Side-chain swaps in a minibinder against a DUF3577 domain-containing protein

The target is a DUF3577 domain-containing protein from Enterobacterales.

Target sequence: MSENTTVLTKNDYFNLNIKGLGYLNNIRHVSTASGTFLSCVINALNGPGDNPVYVRFDITVVGKEATSLIGRCQKAVDEDKKVLLGFTLSNPSTDIFTLKRGDHAGEQRVSLKARLIKVDWIKIGQEKVYQAEQSDSMPPQNGITQKEYAENSF

Starting minibinder sequence: SAAAREPARDLHSDLVWASKHNYGGDPEFERLAREFERAFRNGASVKRLKSILGQMIDVLMRLQ

Co-folded model of the target and the binder:
Amino acid sequence: MSENTTVLTKNDYFNLNIKGLGYLNNIRHVSTASGTFLSCVINALNGPGDNPVYVRFDITVVGKEATSLIGRCQKAVDEDKKVLLGFTLSNPSTDIFTLKRGDHAGEQRVSLKARLIKVDWIKIGQEKVYQAEQSDSMPPQNGITQKEYAENSF
Amino acid sequence: SAAAREPARDLHSDLVWASKHNYGGDPEFERLAREFERAFRNGASVKRLKSILGQMIDVLMRLQ
Repeated sequence: MSENTTVLTKNDYFNLNIKGLGYLNNIRHVSTASGTFLSCVINALNGPGDNPVYVRFDITVVGKEATSLIGRCQKAVDEDKKVLLGFTLSNPSTDIFTLKRGDHAGEQRVSLKARLIKVDWIKIGQEKVYQAEQSDSMPPQNGITQKEYAENSF
Repeated sequence: SAAAREPARDLHSDLVWASKHNYGGDPEFERLAREFERAFRNGASVKRLKSILGQMIDVLMRLQ
């Protein structure tokens, strides 16, 4: 008997998201049998009142828009410029791995992993180079819809 | 250490920028931002500077 039928929405099931800001580093192109994707590191700001820390996330970038935006930061990251972004992460998890080389070979480490599903804004240097459209924006714009993803660096 | 003071100032600038452009202004954030500026000028320790930064970050996260 199921008197309380669960109706699934048209949104994704059971989303666990982390929203915040942090610094973007280590953008890498990863090749697999099923294709290529971007990975990166986000050092997220976590601010308990008197002892703020950075929380490192090892990130898989998901979707064409986020991939284009992160890829356009490659030059700035390679030049060691600070790249600050507002982000939404999903699917947080942990990965335990064993160091294979160096003075600490054999030791275990933990990677906090997540998927970068949305970039809200990007600052490079003193300039906001990107701002996402509002999610409940006004009625359809009477201008050009900007759906093309540029490959030019910021 | 004195070497870590510049990274703290850089973060302060980024948080001020973020507050202004992405999260809207907030009187408590602005007070903390000014407190950081005074502490930095007066040679405050990295620990003191980080404490103020943590409070600024905490305010920003509540504004989301």

All structures and binding outcomes here are computed predictions, and none has been measured experimentally.

Round 1. With p.Asn22Arg/p.Gly54Asp, the binder is predicted to hold the target far more loosely. In the starting design, Asn22 on helix 1 rests against target Trp121 and hydrogen-bonds to target Lys128, while Gly54 on helix 3 grazes the target loop at Gly47, Pro48, Gly49 and Pro52. The variant cannot be placed reliably, and either new charge could be responsible. The starting sequence remains the working design.

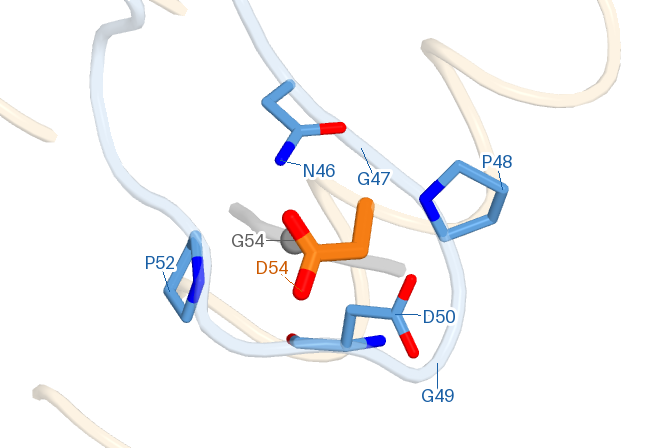
The p.Gly54Asp swap beside target Asn46 to Asp50 and Pro52, with the old residue gray, the new one orange and the target blue. Here and below, any dashes link polar atoms that lie close in one sampled model; some don't hold up in repeat predictions, and the text doesn't count them.

Round 2. Taken on its own, p.Gly54Asp appears to disfavor predicted binding strongly. Glycine's light touch on the target loop gives way to an uncertain pose. Having no side chain probably lets helix 3 approach closely, leaving little room or water for a carboxylate. This swap, which is discarded, could alone account for round 1.

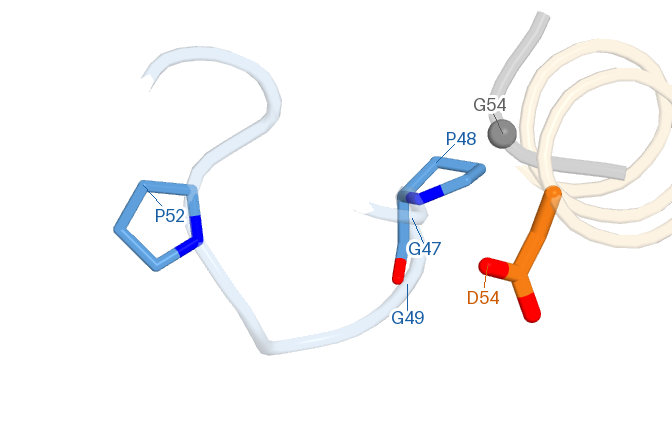
The p.Gly54Asp swap with target Gly47, Pro48, Gly49 and Pro52.

Round 3. If p.Asp14Arg/p.Asn22Leu is engineered into the binder, the target is expected to find it a much looser partner. Asp14 on helix 1 forms a salt bridge with target Lys123, hydrogen-bonds to target Tyr23 and lies against target Leu84. No dependable complex emerges for the variant. Arginine may repel the lysine, and leucine cannot reproduce the side-chain hydrogen bonding of binder Asn22, but the effects are not separated. Neither swap is kept.

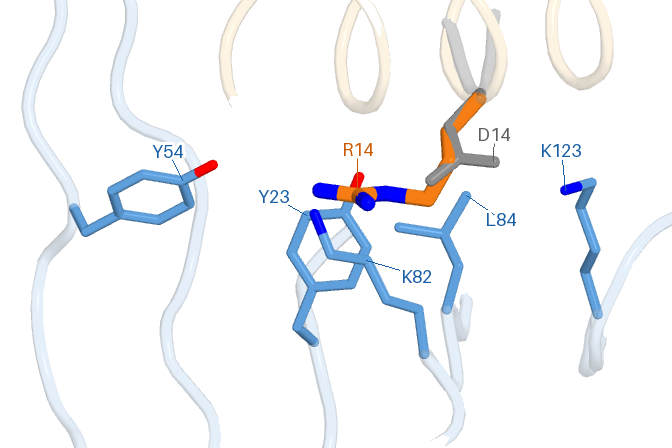
The p.Asp14Arg swap, overlaid on the earlier pose, with target Tyr23, Tyr54, Lys82, Leu84 and Lys123.

Round 4. If p.Leu15Lys/p.Asp58His goes ahead, the working design is predicted to remain the better binder by far. Leu15 on helix 1 brushes target Leu21 and Leu45, whereas Asp58 on helix 3 has no persistent partner. A charged lysine beside two leucines is a plausible cost, although the variant's placement is uncertain and the histidine may also contribute.

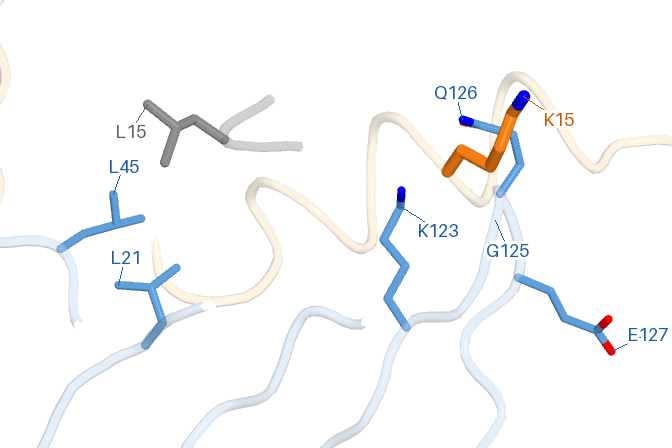
The p.Leu15Lys swap, overlaid on the earlier pose, with target residues including Leu21, Leu45 and Lys123.

Round 5. When p.Tyr23Ile/p.Ser51Asn is introduced, modelled binding is greatly weakened. The binder's own Tyr23, on helix 1, leans on target Trp121, and Ser51 on helix 3 skims target Gly49 and Asp50. Losing an aromatic pairing or crowding the loop might explain this, but there is no trustworthy pose to decide between them. Both swaps are dropped.

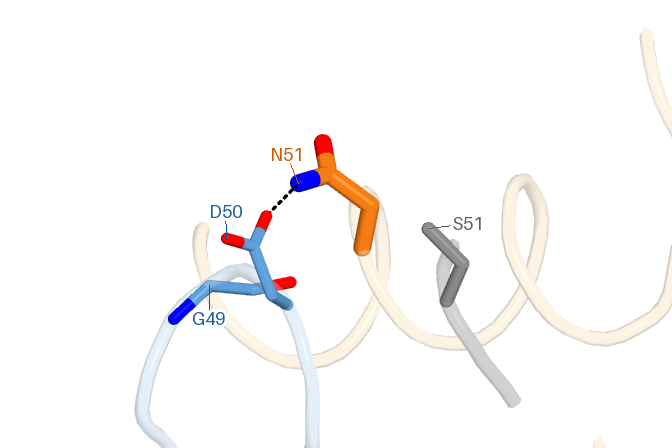
The p.Ser51Asn swap with target Gly49 and Asp50.

Round 6. The swap p.Ile57Tyr makes predicted binding much weaker. Ile57 on helix 3 meets target Leu45 in a compact aliphatic contact, while the tyrosine variant finds no settled position. Its long, rigid ring probably does not fit the space, and isoleucine stays.

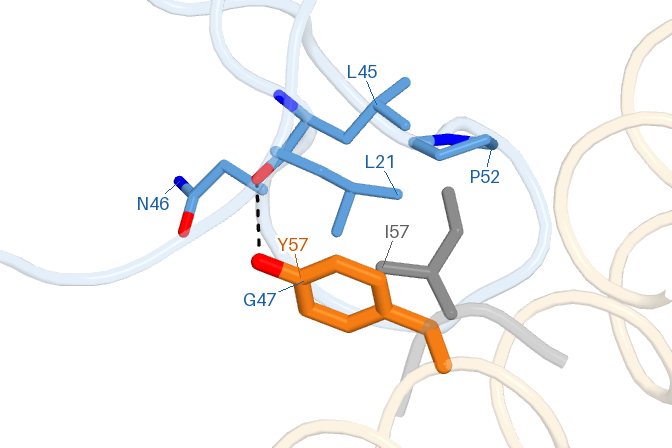
The p.Ile57Tyr swap with target Leu21, Leu45, Asn46, Gly47 and Pro52.

Round 7. With p.Asn22Asp/p.Asp58Glu, the binder is computed to hold the target far more loosely. Binder Asn22 contacts target Trp121 and Lys128, and binder Asp58 has no steady contact to lose. Aspartate might suit the lysine yet be costly against the tryptophan ring. Without a reliable pose the cause stays open, and the pair is set aside.

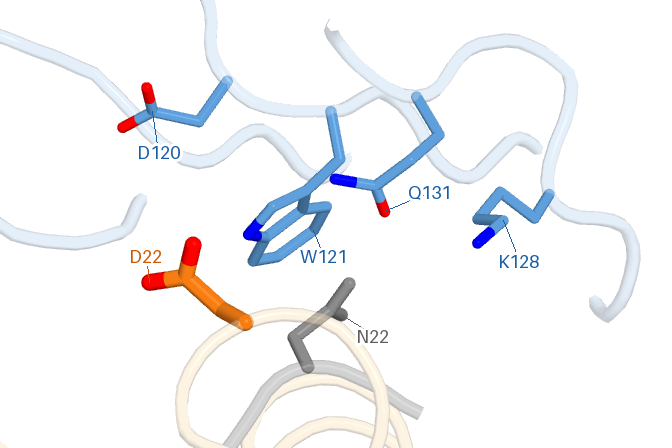
The p.Asn22Asp swap with target Asp120, Trp121, Lys128 and Gln131.

Round 8. Taken on its own, p.Met61Tyr appears to favor predicted binding strongly. Met61 on helix 3 lies over target Gly20 and Leu21. Tyrosine keeps those contacts, reaches target Leu45 and hydrogen-bonds to the backbones of both leucines, while binder Gln64 gains a bond to the backbone of target Lys19. A glycine leaves a strand's surface open, which probably suits a flat ring with a hydroxyl to anchor it. Tyr61 enters the working design.

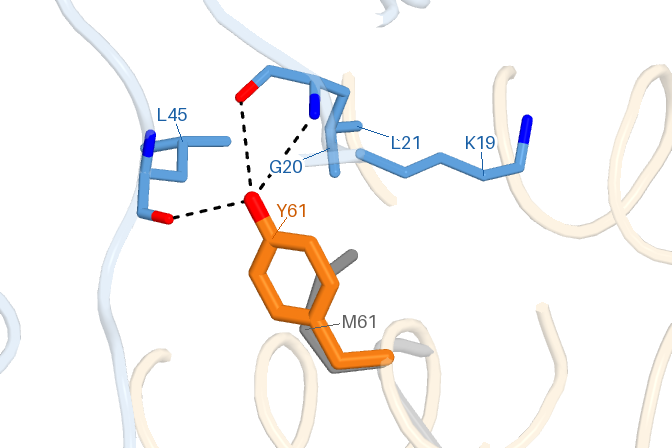
The p.Met61Tyr swap with target Lys19, Gly20, Leu21 and Leu45.

Round 9. If p.Lys50His/p.Tyr61Met is built in, the target is expected to find the binder a much looser partner. Lys50 on helix 3 rests on target Pro52 in the working design, but the variant has no well-defined placement. Undoing round 8 could suffice for the loss, so histidine's effect is unknown. Neither swap is retained.

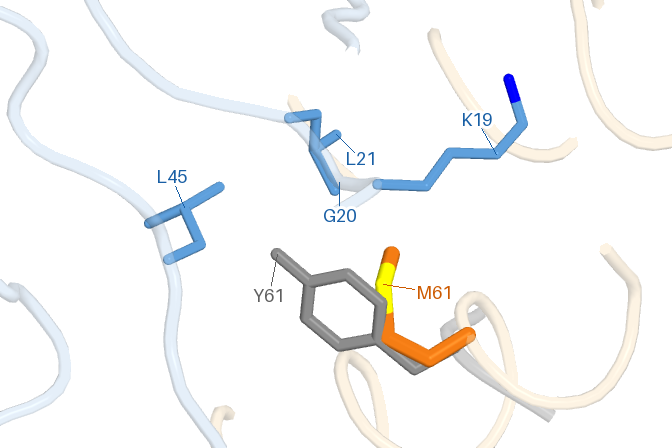
The p.Tyr61Met swap with target Lys19, Gly20, Leu21 and Leu45.

Round 10. If p.Gly54Ser/p.Tyr61Met goes ahead, the working design is predicted to stay far ahead. Ser54 still grazes target Gly47 to Gly49, though no longer Pro52, and binder Ile57 gains contact with target Asn46. Met61 covers target Gly20 and Leu21 but lacks tyrosine's backbone hydrogen bonds and its reach to Leu45. That is the likelier cost, although serine is not tested alone.

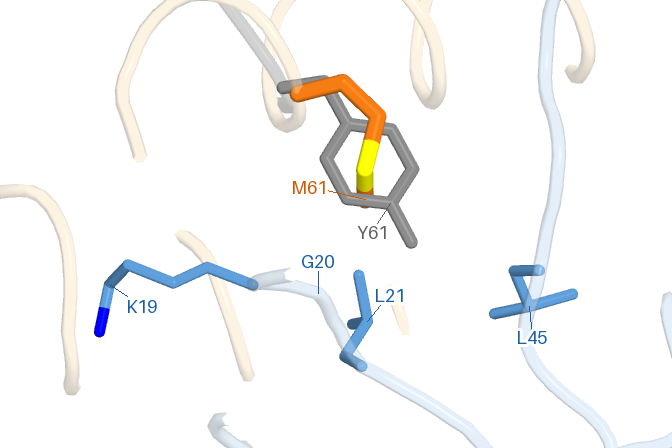
The p.Tyr61Met swap beside target Lys19 to Leu21 and Leu45.

Round 11. When p.Ala18Phe/p.Tyr61Met is introduced, computed binding is sharply weakened. Ala18 on helix 1 already sits against target Trp121, so a phenyl ring may crowd it. The variant cannot be positioned with confidence, and the loss of binder Tyr61 obscures phenylalanine's share. The working design is unchanged.

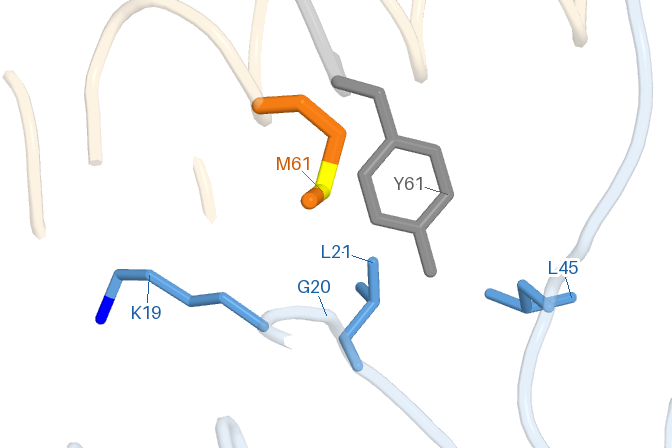
Target Lys19, Gly20, Leu21 and Leu45 around the p.Tyr61Met swap.

Round 12. The swap p.Tyr61Arg makes modelled binding much weaker. Arginine hydrogen-bonds to target Asn46 and the Gly47 backbone, abandoning tyrosine's strand contacts. Binder Gln64 shifts its bond from the backbone of target Lys19 to that of Gly20, and binder Asn22 loses its bond to target Lys128. Polar links to the loop seem a poor substitute for a ring seated on the strands, so Tyr61 stays.

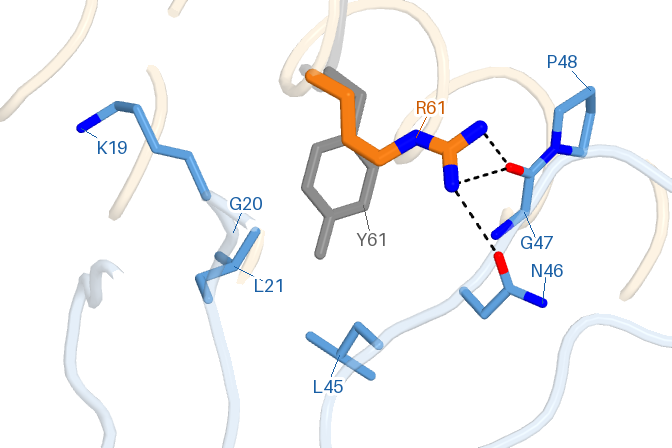
The p.Tyr61Arg swap with target Lys19 to Leu21 and Leu45 to Pro48.

Round 13. With p.Leu11Val/p.Asn22Gln, the binder is predicted to hold the target more tightly. Leu11 on helix 1 presses on target Leu45, whereas valine only brushes target Tyr23, Leu45 and Tyr54. Gln22 stays against target Trp121, its longer amide side chain bonding to target Gln131 instead of Lys128. Binder Ile57 gains contact with target Asn46. Meanwhile, binder Asp14 loses a salt bridge to target Lys82, binder Ala18 its contact with Trp121, and binder His21 its backbone hydrogen bond to Lys128. These mixed changes do not clearly explain the gain, and neither swap can be credited alone. Both join the working design.

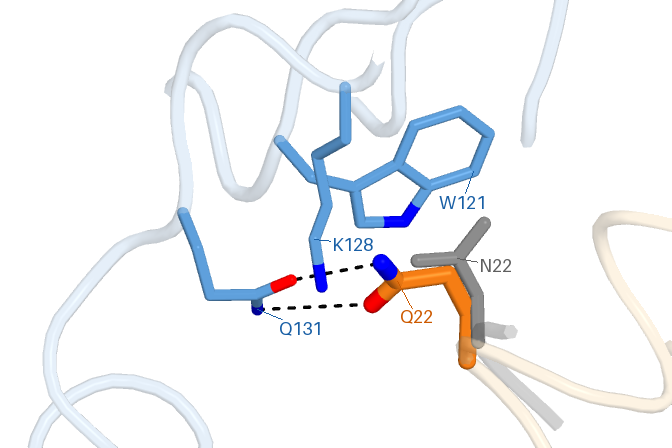
The p.Asn22Gln swap with target Trp121, Lys128 and Gln131.

Round 14. Taken as a pair, p.Leu15Phe/p.Gln64Glu appears to disfavor predicted binding strongly. Binder Leu15 lightly touches target Leu21 and Leu45, and the terminal Gln64 lies along target Lys19, bonding to its backbone. The variant yields no convincing complex. Phenylalanine may be too bulky, or the amide may be missed, and neither swap is kept.

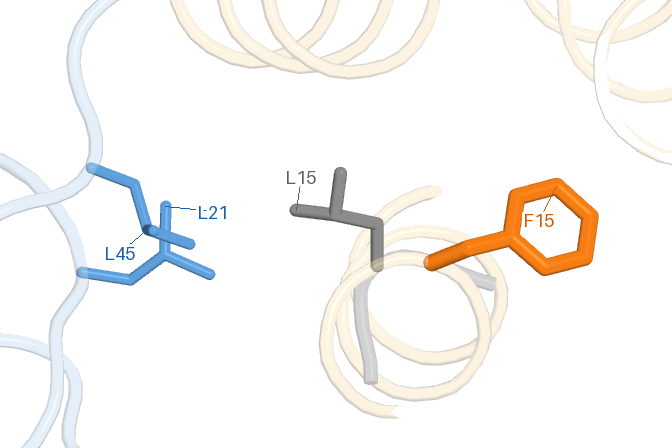
The p.Leu15Phe swap, overlaid on the earlier pose, with target Leu21 and Leu45.

Round 15. If p.Leu53Ile/p.Leu63His is engineered into helix 3, the target is expected to find the binder a looser partner. Isoleucine settles against target Val53, which leucine only grazes, and binder Leu60 gains contact with target Leu21. Position 63 has no lasting target contact with either side chain. The contacts do not explain the decline, and the pair is dropped.

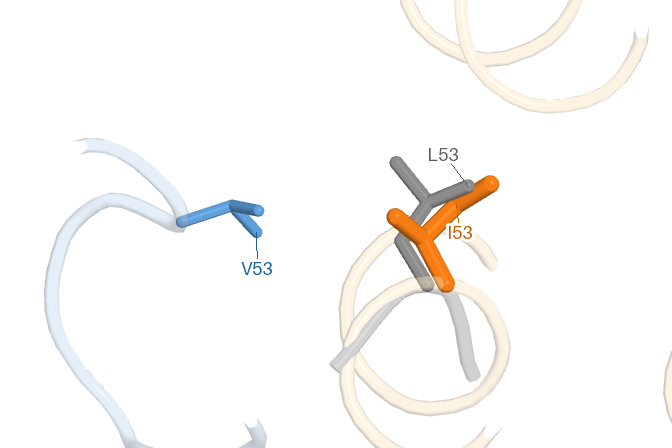
The p.Leu53Ile swap with target Val53.

Round 16. If p.Val11Tyr/p.Tyr61Met goes ahead, the working design is predicted to remain much the better binder. Binder Val11 skims target Tyr23, Leu45 and Tyr54, where a large ring might clash. The variant's pose is unresolved, however, and giving up binder Tyr61 may be explanation enough.

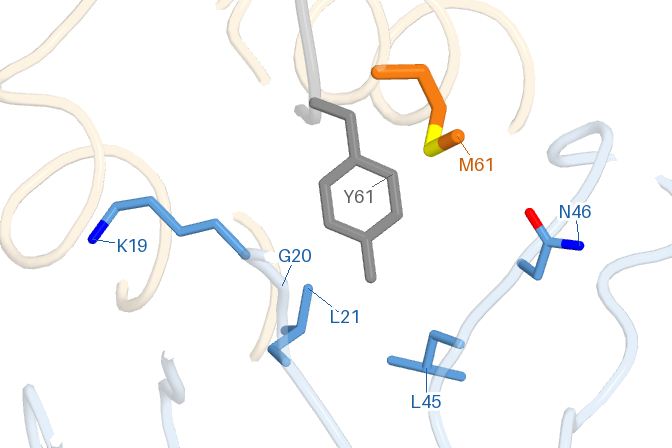
The p.Tyr61Met swap with target Lys19 to Leu21, Leu45 and Asn46.

Round 17. When p.Asp58Val/p.Gln64Glu is introduced, modelled binding is greatly weakened. Binder Asp58 by now rests on target Pro48. Valine keeps that contact and adds target Gly47, and binder Leu60 reaches target Leu21. Glu64, however, lets go of target Lys19 despite their opposite charges. Glutamate's side chain cannot donate a hydrogen bond as glutamine's can, a possible cause that also fits round 14, though neither round isolates it. Both swaps are discarded.

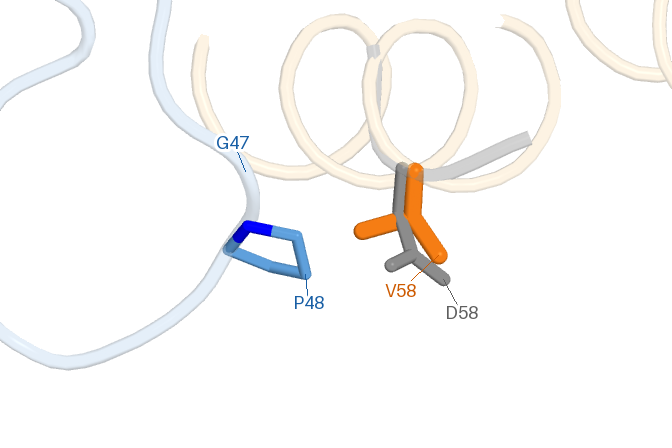
The p.Asp58Val swap with target Gly47 and Pro48.

The best design overall comes from round 13 and carries p.Leu11Val/p.Asn22Gln/p.Met61Tyr. It is predicted to bind far better than the start, through a confidently modelled interface.

Final sequence: SAAAREPARDVHSDLVWASKHQYGGDPEFERLAREFERAFRNGASVKRLKSILGQMIDVLYRLQ

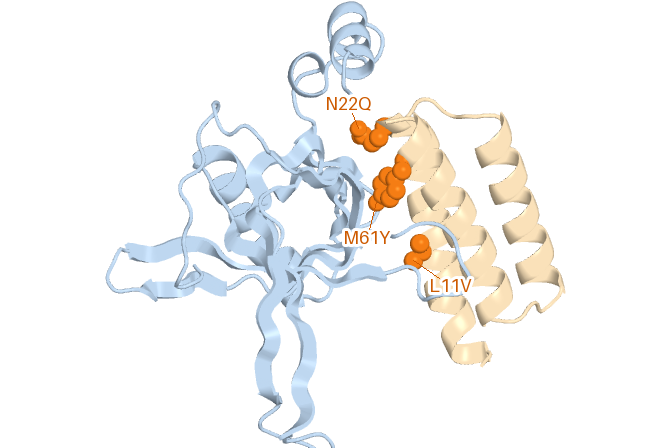
The final complex, with the target pale blue, the binder pale orange and side chains that differ from the start as orange spheres.

On binder helix 3, the predictions most clearly favor tyrosine at 61, covering target Gly20, Leu21 and Leu45 and bonding to the strand backbone. They also favor a compact aliphatic residue at 57, where isoleucine meets target Leu45 to Gly47 and Val53, and glycine at 54 beside the target loop. Binder Lys50 and Asp58 add contacts with target Val53 and Pro48, respectively, and the neutral amide of Gln64 holds target Lys19.

On helix 1, the favored design has an acid at 14 for target Lys123 and Tyr23, and a glutamine at 22 for target Trp121 and Gln131, accompanied by valine at 11. The broad ring of binder Trp17, never varied, lies against target Trp121, Lys123 and Lys128.

The predictions argue directly against aspartate at binder position 54, tyrosine at 57, and methionine or arginine at 61. On the weaker evidence of paired swaps, they also discourage reversing the charge at 14, adding charge or bulk at 15, and turning the amides at 22 and 64 into acids.